Designing a minibinder for a Xanthomonadales ATP-binding cassette protein

A histidine on one of the target's helices marks this site: the first and fourth helices of the starting binder both meet it, beside a surface rich in tyrosine and phenylalanine. The target is an ATP-binding cassette domain-containing protein from Xanthomonadales, and the binder has 78 residues. All structures and binding outcomes here are computer predictions, not measurements.

Target sequence: MFDIDIDLRRGTFARRVRIDDEARVIALTGRSGAGKTSVLHAIAGLVEPRSGRIVIGERVLFDAVRRIDLPPHRRRVGYVFQDARLFPHLDVAGNLRYGRHPARERPRFGFDAVVELLGIASLLERRTANLSGGEAQRVAIGRALLSQPEILLLDEPLSMLDAERRDELLPWLRRVRDEVRLPMVYVSHQAEDARQLSASIHALD

Starting binder: MTKEKAEKIKKEIKSVLGEEFEKHEEEIDEKLEELVEEEKGNIYELIERLEDFLDNIVEDKDGKKYQIAFFILIMLPQ

In silico complex, binder last:
């Protein structure tokens, strides 16, 4: 599913990253500053690798030899931030519908199905300030899915949660992994958290 | 927002809007220059103001605004 072989340069950071994996869901691990977020940004099209290729499924996102470098909006990435980054001026329903096209009748990820998948029906009218960290992350995942992505990137989704909220969120992450059926990259600095979501773990030490 | 990041945002807007970008390029340039000169680092205010601007100049499907907003969220960490 993943054929990534790139030379990343970003400030003082310089690293060759190679990921060749048939798995649909992979995890990236490593210490802060190892380049995990830079790999996600390269997949999303915000960082141009110096050389190499990024192929996910049958989609070529970047290939220096072929002169392929898809702009971010054509990569169709759903990105889940470490701190959720919900829009504070919108309630939960507003955040979920932010990129929704009302004329679309048969989206791959429908509003009601996503709300049910993430168990957020009771949250729809809440303001984002009234959400727990785990609830905010579930809403952020729902927002990402409703953008109709082809690839899901999760940037340390558990790292800012205490143990209780982490235990609350983890079953929902497994449900998304199992039911959404997209290529997924899960980033964590803790190998134990990575093992909860993926058998295919790539260390960037 | 830095001038370098504003140029990246402009490039993505151009890519998203296609031919409609050309019709409104001067207005878009002026708006981005305005946003660069502002002192606030509030990414959500930037997205909201850009959204309001784009609603006035193109027939946008929610997908176009979404694509631009998420590019900004990813690129401008706060």
């Amino acid at each position: 599913m993943f054929d990534i072989d790139i030379d990343l340069r970003r400030g003082t950071f310089a690293r060759r990253v190679r990921i060749d994996d048939e798995a649909r869901v992979i995890a990236l691990t490593g210490r802060s500053g190892a380049g995990k977020t830079s790999v996600l940004h390269a997949i999303a099209g915000l960082v141009e690798p110096r050389s190499g290729r990024i192929v996910i499924g049958e989609r070529v996102l970047f290939d220096a030899v072929r002169r392929i470098d898809l702009p971010p909006h054509r990569r169709r990435v759903g990105y889940v931030f470490q701190d959720a980054r919900l829009f504070p001026h919108l309630d939960v329903a507003g955040n979920l519908r932010y990129g929704r096209h009302p004329a679309r009748e048969r989206p791959r990820f429908g509003f009601d199905a996503v709300v049910e998948l993430l168990g957020i029906a009771s949250l729809l009218e809440r303001r984002t300030a009234n959400l727990s960290g785990g609830e905010a992350q579930r809403v952020a995942i729902g927002r990402a899915l409703l953008s109709q992505p082809e690839i899901l990137l999760l940037d340390e989704p558990l790292s800012m949660l205490d143990a209780e909220r982490r235990d609350e969120l983890l079953p929902w992450l497994r449900r998304v992994r199992d039911e959404v059926r997209l290529p997924m990259v899960y980033v964590s600095h803790q190998a134990e958290d990575a093992r909860q979501l993926s058998a295919s773990i790539h260390a960037l030490d | 927002m830095t001038k370098e990041k504003a140029e990246k945002i402009k490039k993505e807007i151009k890519s998203v809007l296609g031919e409609e970008f050309e019709k409104h390029e001067e207005e878009i340039d002026e708006k981005l220059e305005e946003l660069v000169e502002e002192e606030k680092g509030n990414i959500y205010e930037l997205i909201e103001r850009l959204e309001d601007f784009l609603d006035n100049i193109v027939e946008d499907k929610d997908g176009k605004k979404y694509q631009i907003a998420f590019f900004i969220l990813i690129m401008l960490p706060q």

Every change is made in the binder, and each mutant is compared with its parent, the best design so far.

Mutant 1. Q: Binder Q67, on helix 4, rests against target H73. Is the effect of Q67L on predicted affinity positive, negative, or null?
A: Strongly negative, and the change is dropped. The mutant cannot be placed reliably on the target. A polar amide may suit the histidine's surroundings better than leucine does.

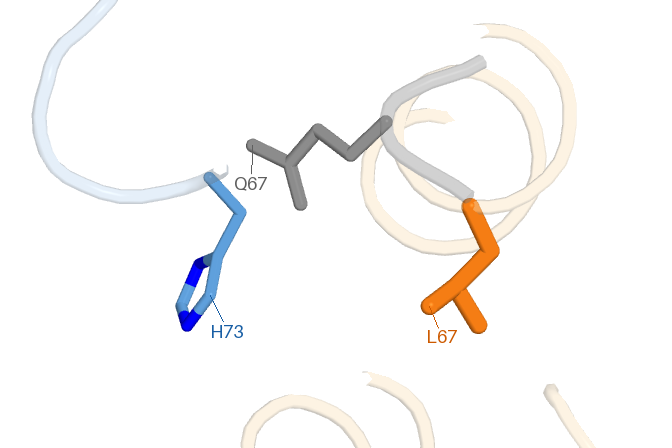
Q67L laid onto the parent's pose beside target H73, with the old side chain gray, the new one orange and the target's residues blue. Throughout, dashed lines are the polar contacts of just the one model drawn; some don't hold up in repeat predictions, and the text doesn't count them.

Mutant 2. Q: Binder I74, on helix 4, touches target H41, L46, Y79 and F81. Is I74M deleterious to modelled binding?
A: No; it is advantageous, and this mutant becomes the parent. M74 keeps L46, Y79 and F81 but leaves H41, while binder F71 loses target L46. Flexible, unbranched methionine probably fits this hydrophobic patch more comfortably.

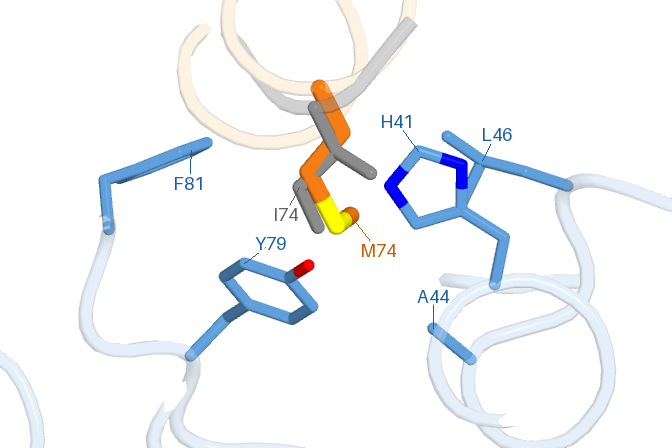
I74M among target H41, L46, Y79 and F81.

Mutant 3. Q: Binder D60 lies in a loop, with no lasting target contact. How is the computed favourability of binding affected by D60V?
A: It is essentially unaffected, and D60 stays. Valine does not engage the target either, which likely explains the indifference.

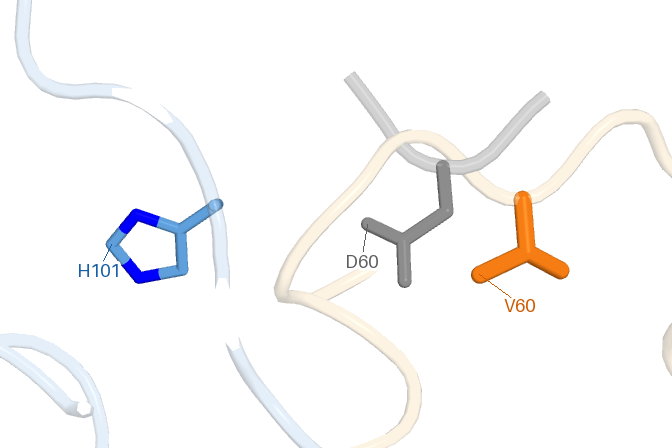
D60V with target H101.

Mutant 4. Q: Binder M74 nestles against target L46, Y79 and F81. Is the predicted effect of M74E on affinity positive, negative, or null?
A: Very negative, so methionine stays. Glutamate reaches the same residues, but burying its charge among them is presumably costly. A new hydrogen bond from binder E12 to target H73 does not compensate.

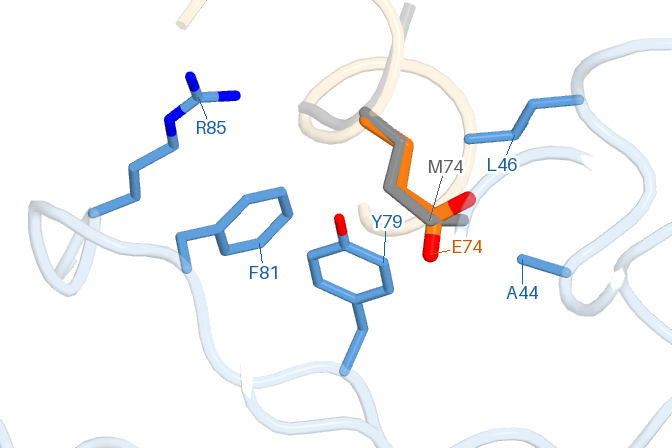
M74E among target A44, L46, Y79 and F81.

Mutant 5. Q: Binder A69, on helix 4, touches target Y98. Is A69G expected to be deleterious to binding?
A: Yes, severely, and alanine is retained. No dependable bound arrangement emerges. Glycine removes the methyl group that meets the ring and may also loosen the main binding helix.

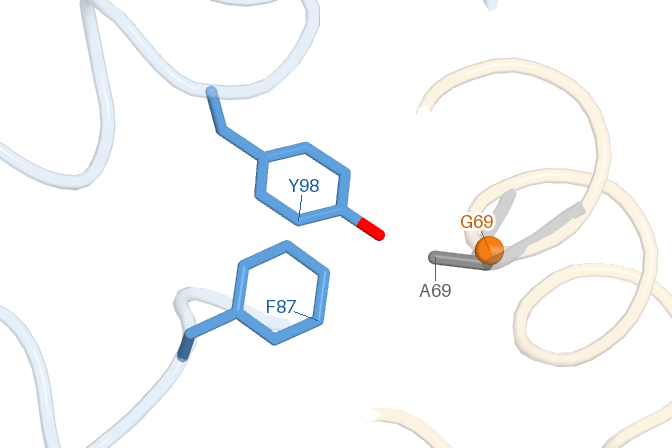
A69G with target F87 and Y98.

Mutant 6. Q: Binder V16, on helix 1, leans on target H73. How does V16A affect the modelled favourability of binding?
A: It goes down, and the parent stands. Alanine still touches H73 but probably covers less of its ring.

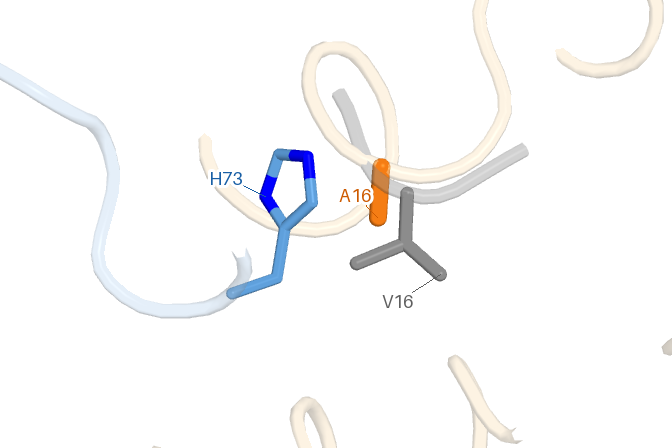
V16A beside target H73.

Mutant 7. Q: Binder L73, on helix 4, contacts target F81 and F87, and its backbone hydrogen-bonds to target R85. Is the effect of L73V on computed affinity positive, negative, or null?
A: Negative; leucine stays. Valine keeps these contacts and also presses on R85, while binder S15 loses a backbone hydrogen bond to target H73. The shorter, beta-branched side chain may fit both the rings and its own helix less well.

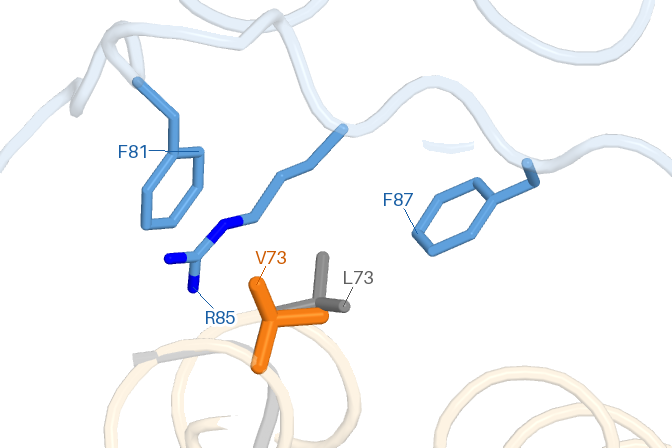
L73V with target F81, R85 and F87.

Mutant 8. Q: Binder E12, on helix 1, touches target P72 and H73 and hydrogen-bonds to the H73 backbone. Is E12D deleterious to predicted binding?
A: No, it is roughly neutral, and is not adopted. D12 reaches only P72, and binder S15 loses its hydrogen bonds to H73. New contacts from binder K8 to target G45 and L46 may offset the losses.

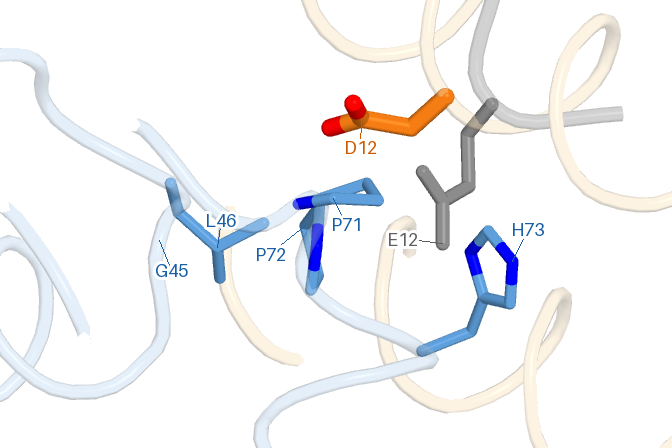
E12D with target G45, L46, P72 and H73.

Mutant 9. Q: Binder V16 offers target H73 a nonpolar surface. How is the predicted thermodynamic favourability of binding affected by V16D?
A: It falls steeply, and valine is kept. The model finds no convincing placement for this mutant. Together with V16A, this suggests the position needs some hydrophobic bulk and tolerates a negative charge poorly.

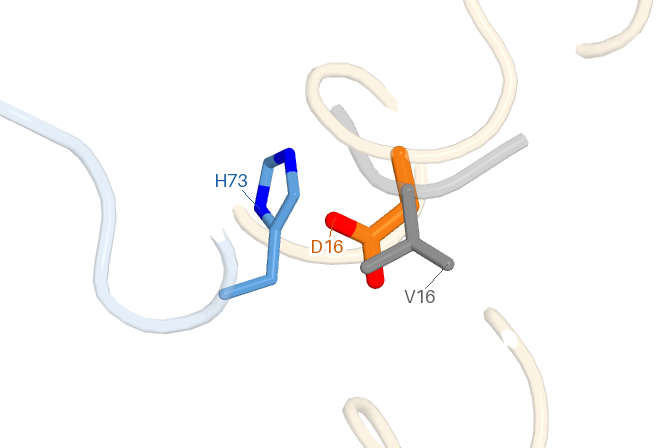
V16D beside target H73.

Mutant 10. Q: Binder L73 lies against target F81 and F87. Is the modelled effect of L73F on affinity positive, negative, or null?
A: Negative, leaving the parent in place. Phenylalanine touches both rings and target R85, and keeps the backbone hydrogen bond. Since smaller and larger replacements both do worse, leucine's shape seems to matter.

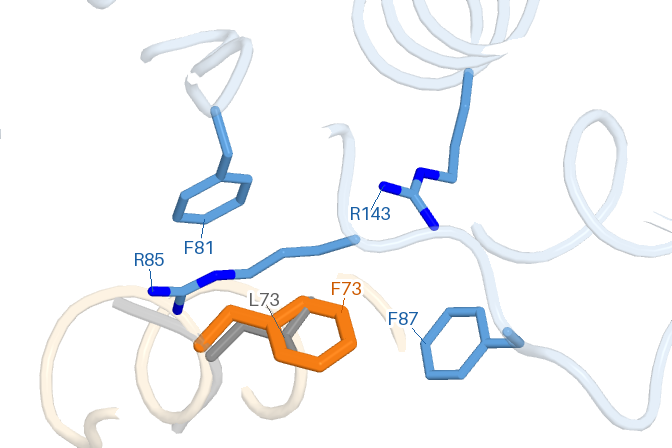
L73F with target F81, R85, F87 and R143.

Mutant 11. Q: Binder E51, on helix 3, touches and hydrogen-bonds to target Y98. Is E51I deleterious to computed binding?
A: No, it is about neutral, and E51 remains. Isoleucine only grazes Y98, so the hydrogen bond apparently contributes little.

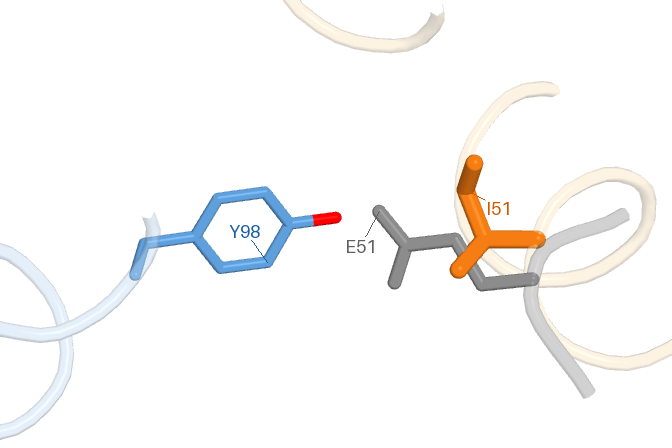
E51I beside target Y98.

Mutant 12. Q: Binder L76, in the loop after helix 4, hydrogen-bonds through its backbone to target R85. How does L76E affect the expected favourability of binding?
A: It goes up, and the parent now carries I74M+L76E. The backbone bond persists, and binder F71 regains target L46. Glutamate may benefit from the arginine's nearby positive charge, although no salt bridge is seen.

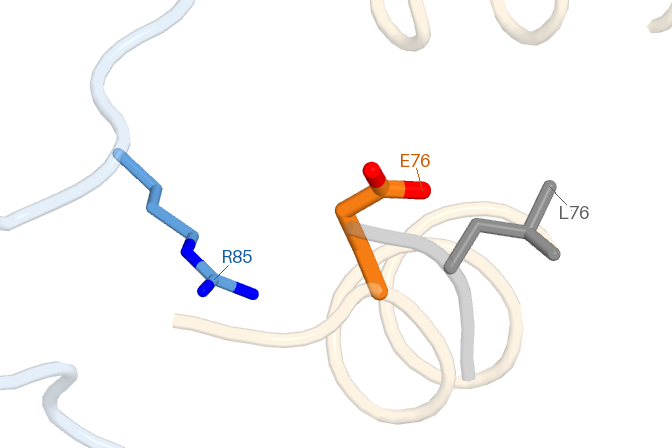
L76E beside target R85.

Mutant 13. Q: Q78, the binder's C-terminal residue, hydrogen-bonds to target D155. Is the effect of Q78L on predicted affinity positive, negative, or null?
A: Practically null, so glutamine stays. Leucine lies against target D83 and M160 instead, seemingly an even trade of hydrogen bonding for packing.

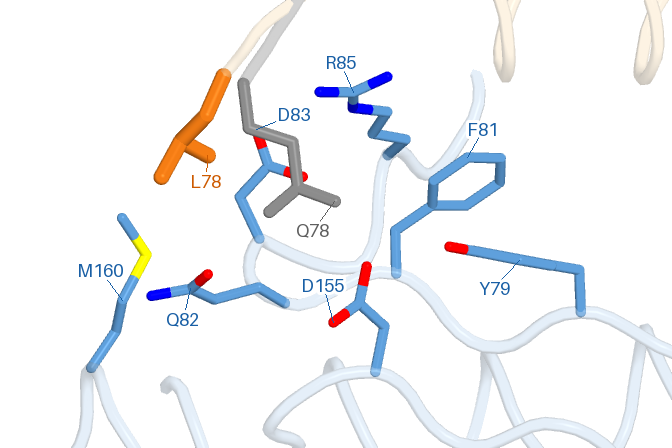
Q78L with target D83, D155 and M160.

Mutant 14. Q: Binder Q78 still pairs with target D155. Is Q78M deleterious to modelled binding?
A: No, it is close to neutral, and the parent is unchanged. Methionine settles on target Q82 and D83, perhaps making up for the lost bond.

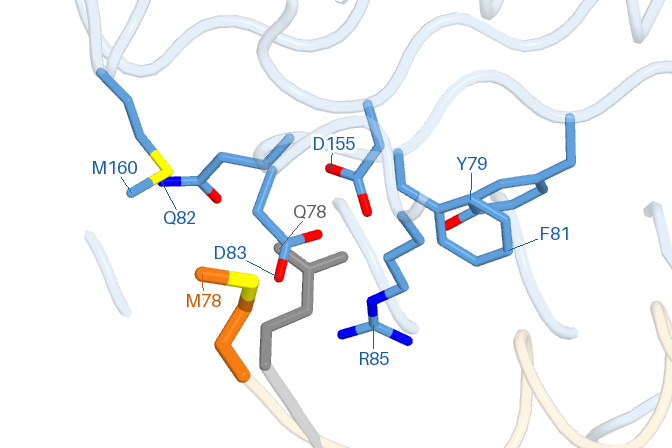
Q78M with target Q82, D83 and D155.

Mutant 15. Q: Binder Y66, on helix 4, contacts target Y98, G99 and S147. How is the computed favourability of binding affected by Y66F?
A: It hardly moves, and tyrosine is retained. Phenylalanine touches the same residues, suggesting that the ring matters more than the hydroxyl.

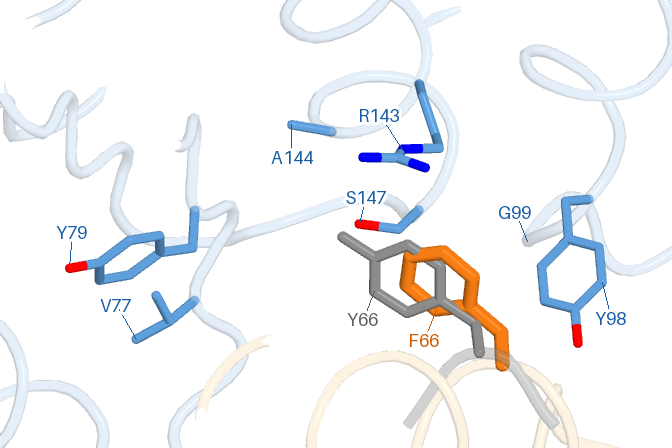
Y66F with target Y98, G99 and S147.

Mutant 16. Q: Binder F70, on helix 4, sits against target F81, F87 and R143. Is the predicted effect of F70Q on affinity positive, negative, or null?
A: Positive, and the change joins the parent. Q70 hydrogen-bonds to the backbone of target V77 and Y79 and rests on Y79. Binder Y66 gains target R143, and binder M75 gains target L46. The amide probably satisfies polar groups on the target's strand that a phenyl ring cannot.

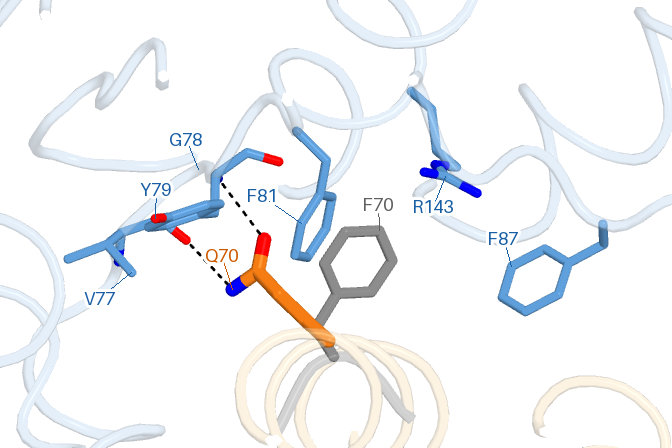
F70Q with target V77, Y79, F81, F87 and R143.

Mutant 17. Q: In this parent, binder Q78 also hydrogen-bonds to target D155. Is Q78L expected to be deleterious to binding here?
A: No, it is again about neutral and is left out. Leucine meets target D83 and M160 as before, and binder Y66 adds a hydrogen bond to target R143, with no clear net benefit.

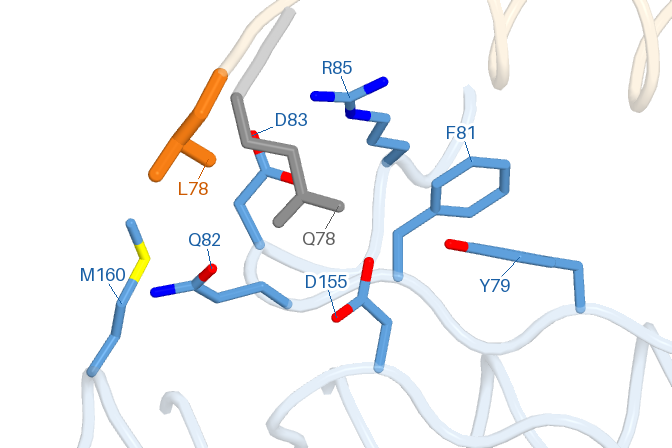
Q78L with target Q82, D83, D155 and M160.

The best design overall is I74M+L76E+F70Q. It is predicted to bind far better than the starting binder, with a confidently modelled interface.

Final binder: MTKEKAEKIKKEIKSVLGEEFEKHEEEIDEKLEELVEEEKGNIYELIERLEDFLDNIVEDKDGKKYQIAQFILMMEPQ

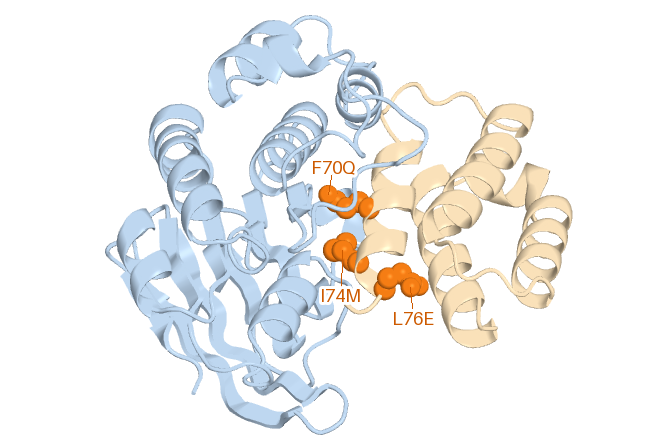
The final complex, with the target pale blue, the binder pale orange and the side chains of I74M+L76E+F70Q as orange spheres.

The predictions favour a binder whose fourth helix carries the interface. It presents a flexible hydrophobic M74 to target L46, Y79 and F81, a medium-sized L73 to target F81 and R85, and the amide of Q70 to the backbone of target V77 and Y79. Target H73 is best served by binder V16 and Q67, target Y98 by binder A69, and the neighbourhood of target R85 by glutamate rather than leucine at binder position 76.

Binder positions 12, 51, 60, 66 and 78 tolerate the changes tried without gaining from them. The predictions argue against an acidic residue at binder position 16 or 74, alanine at 16, leucine at 67, glycine at 69, and valine or phenylalanine at 73.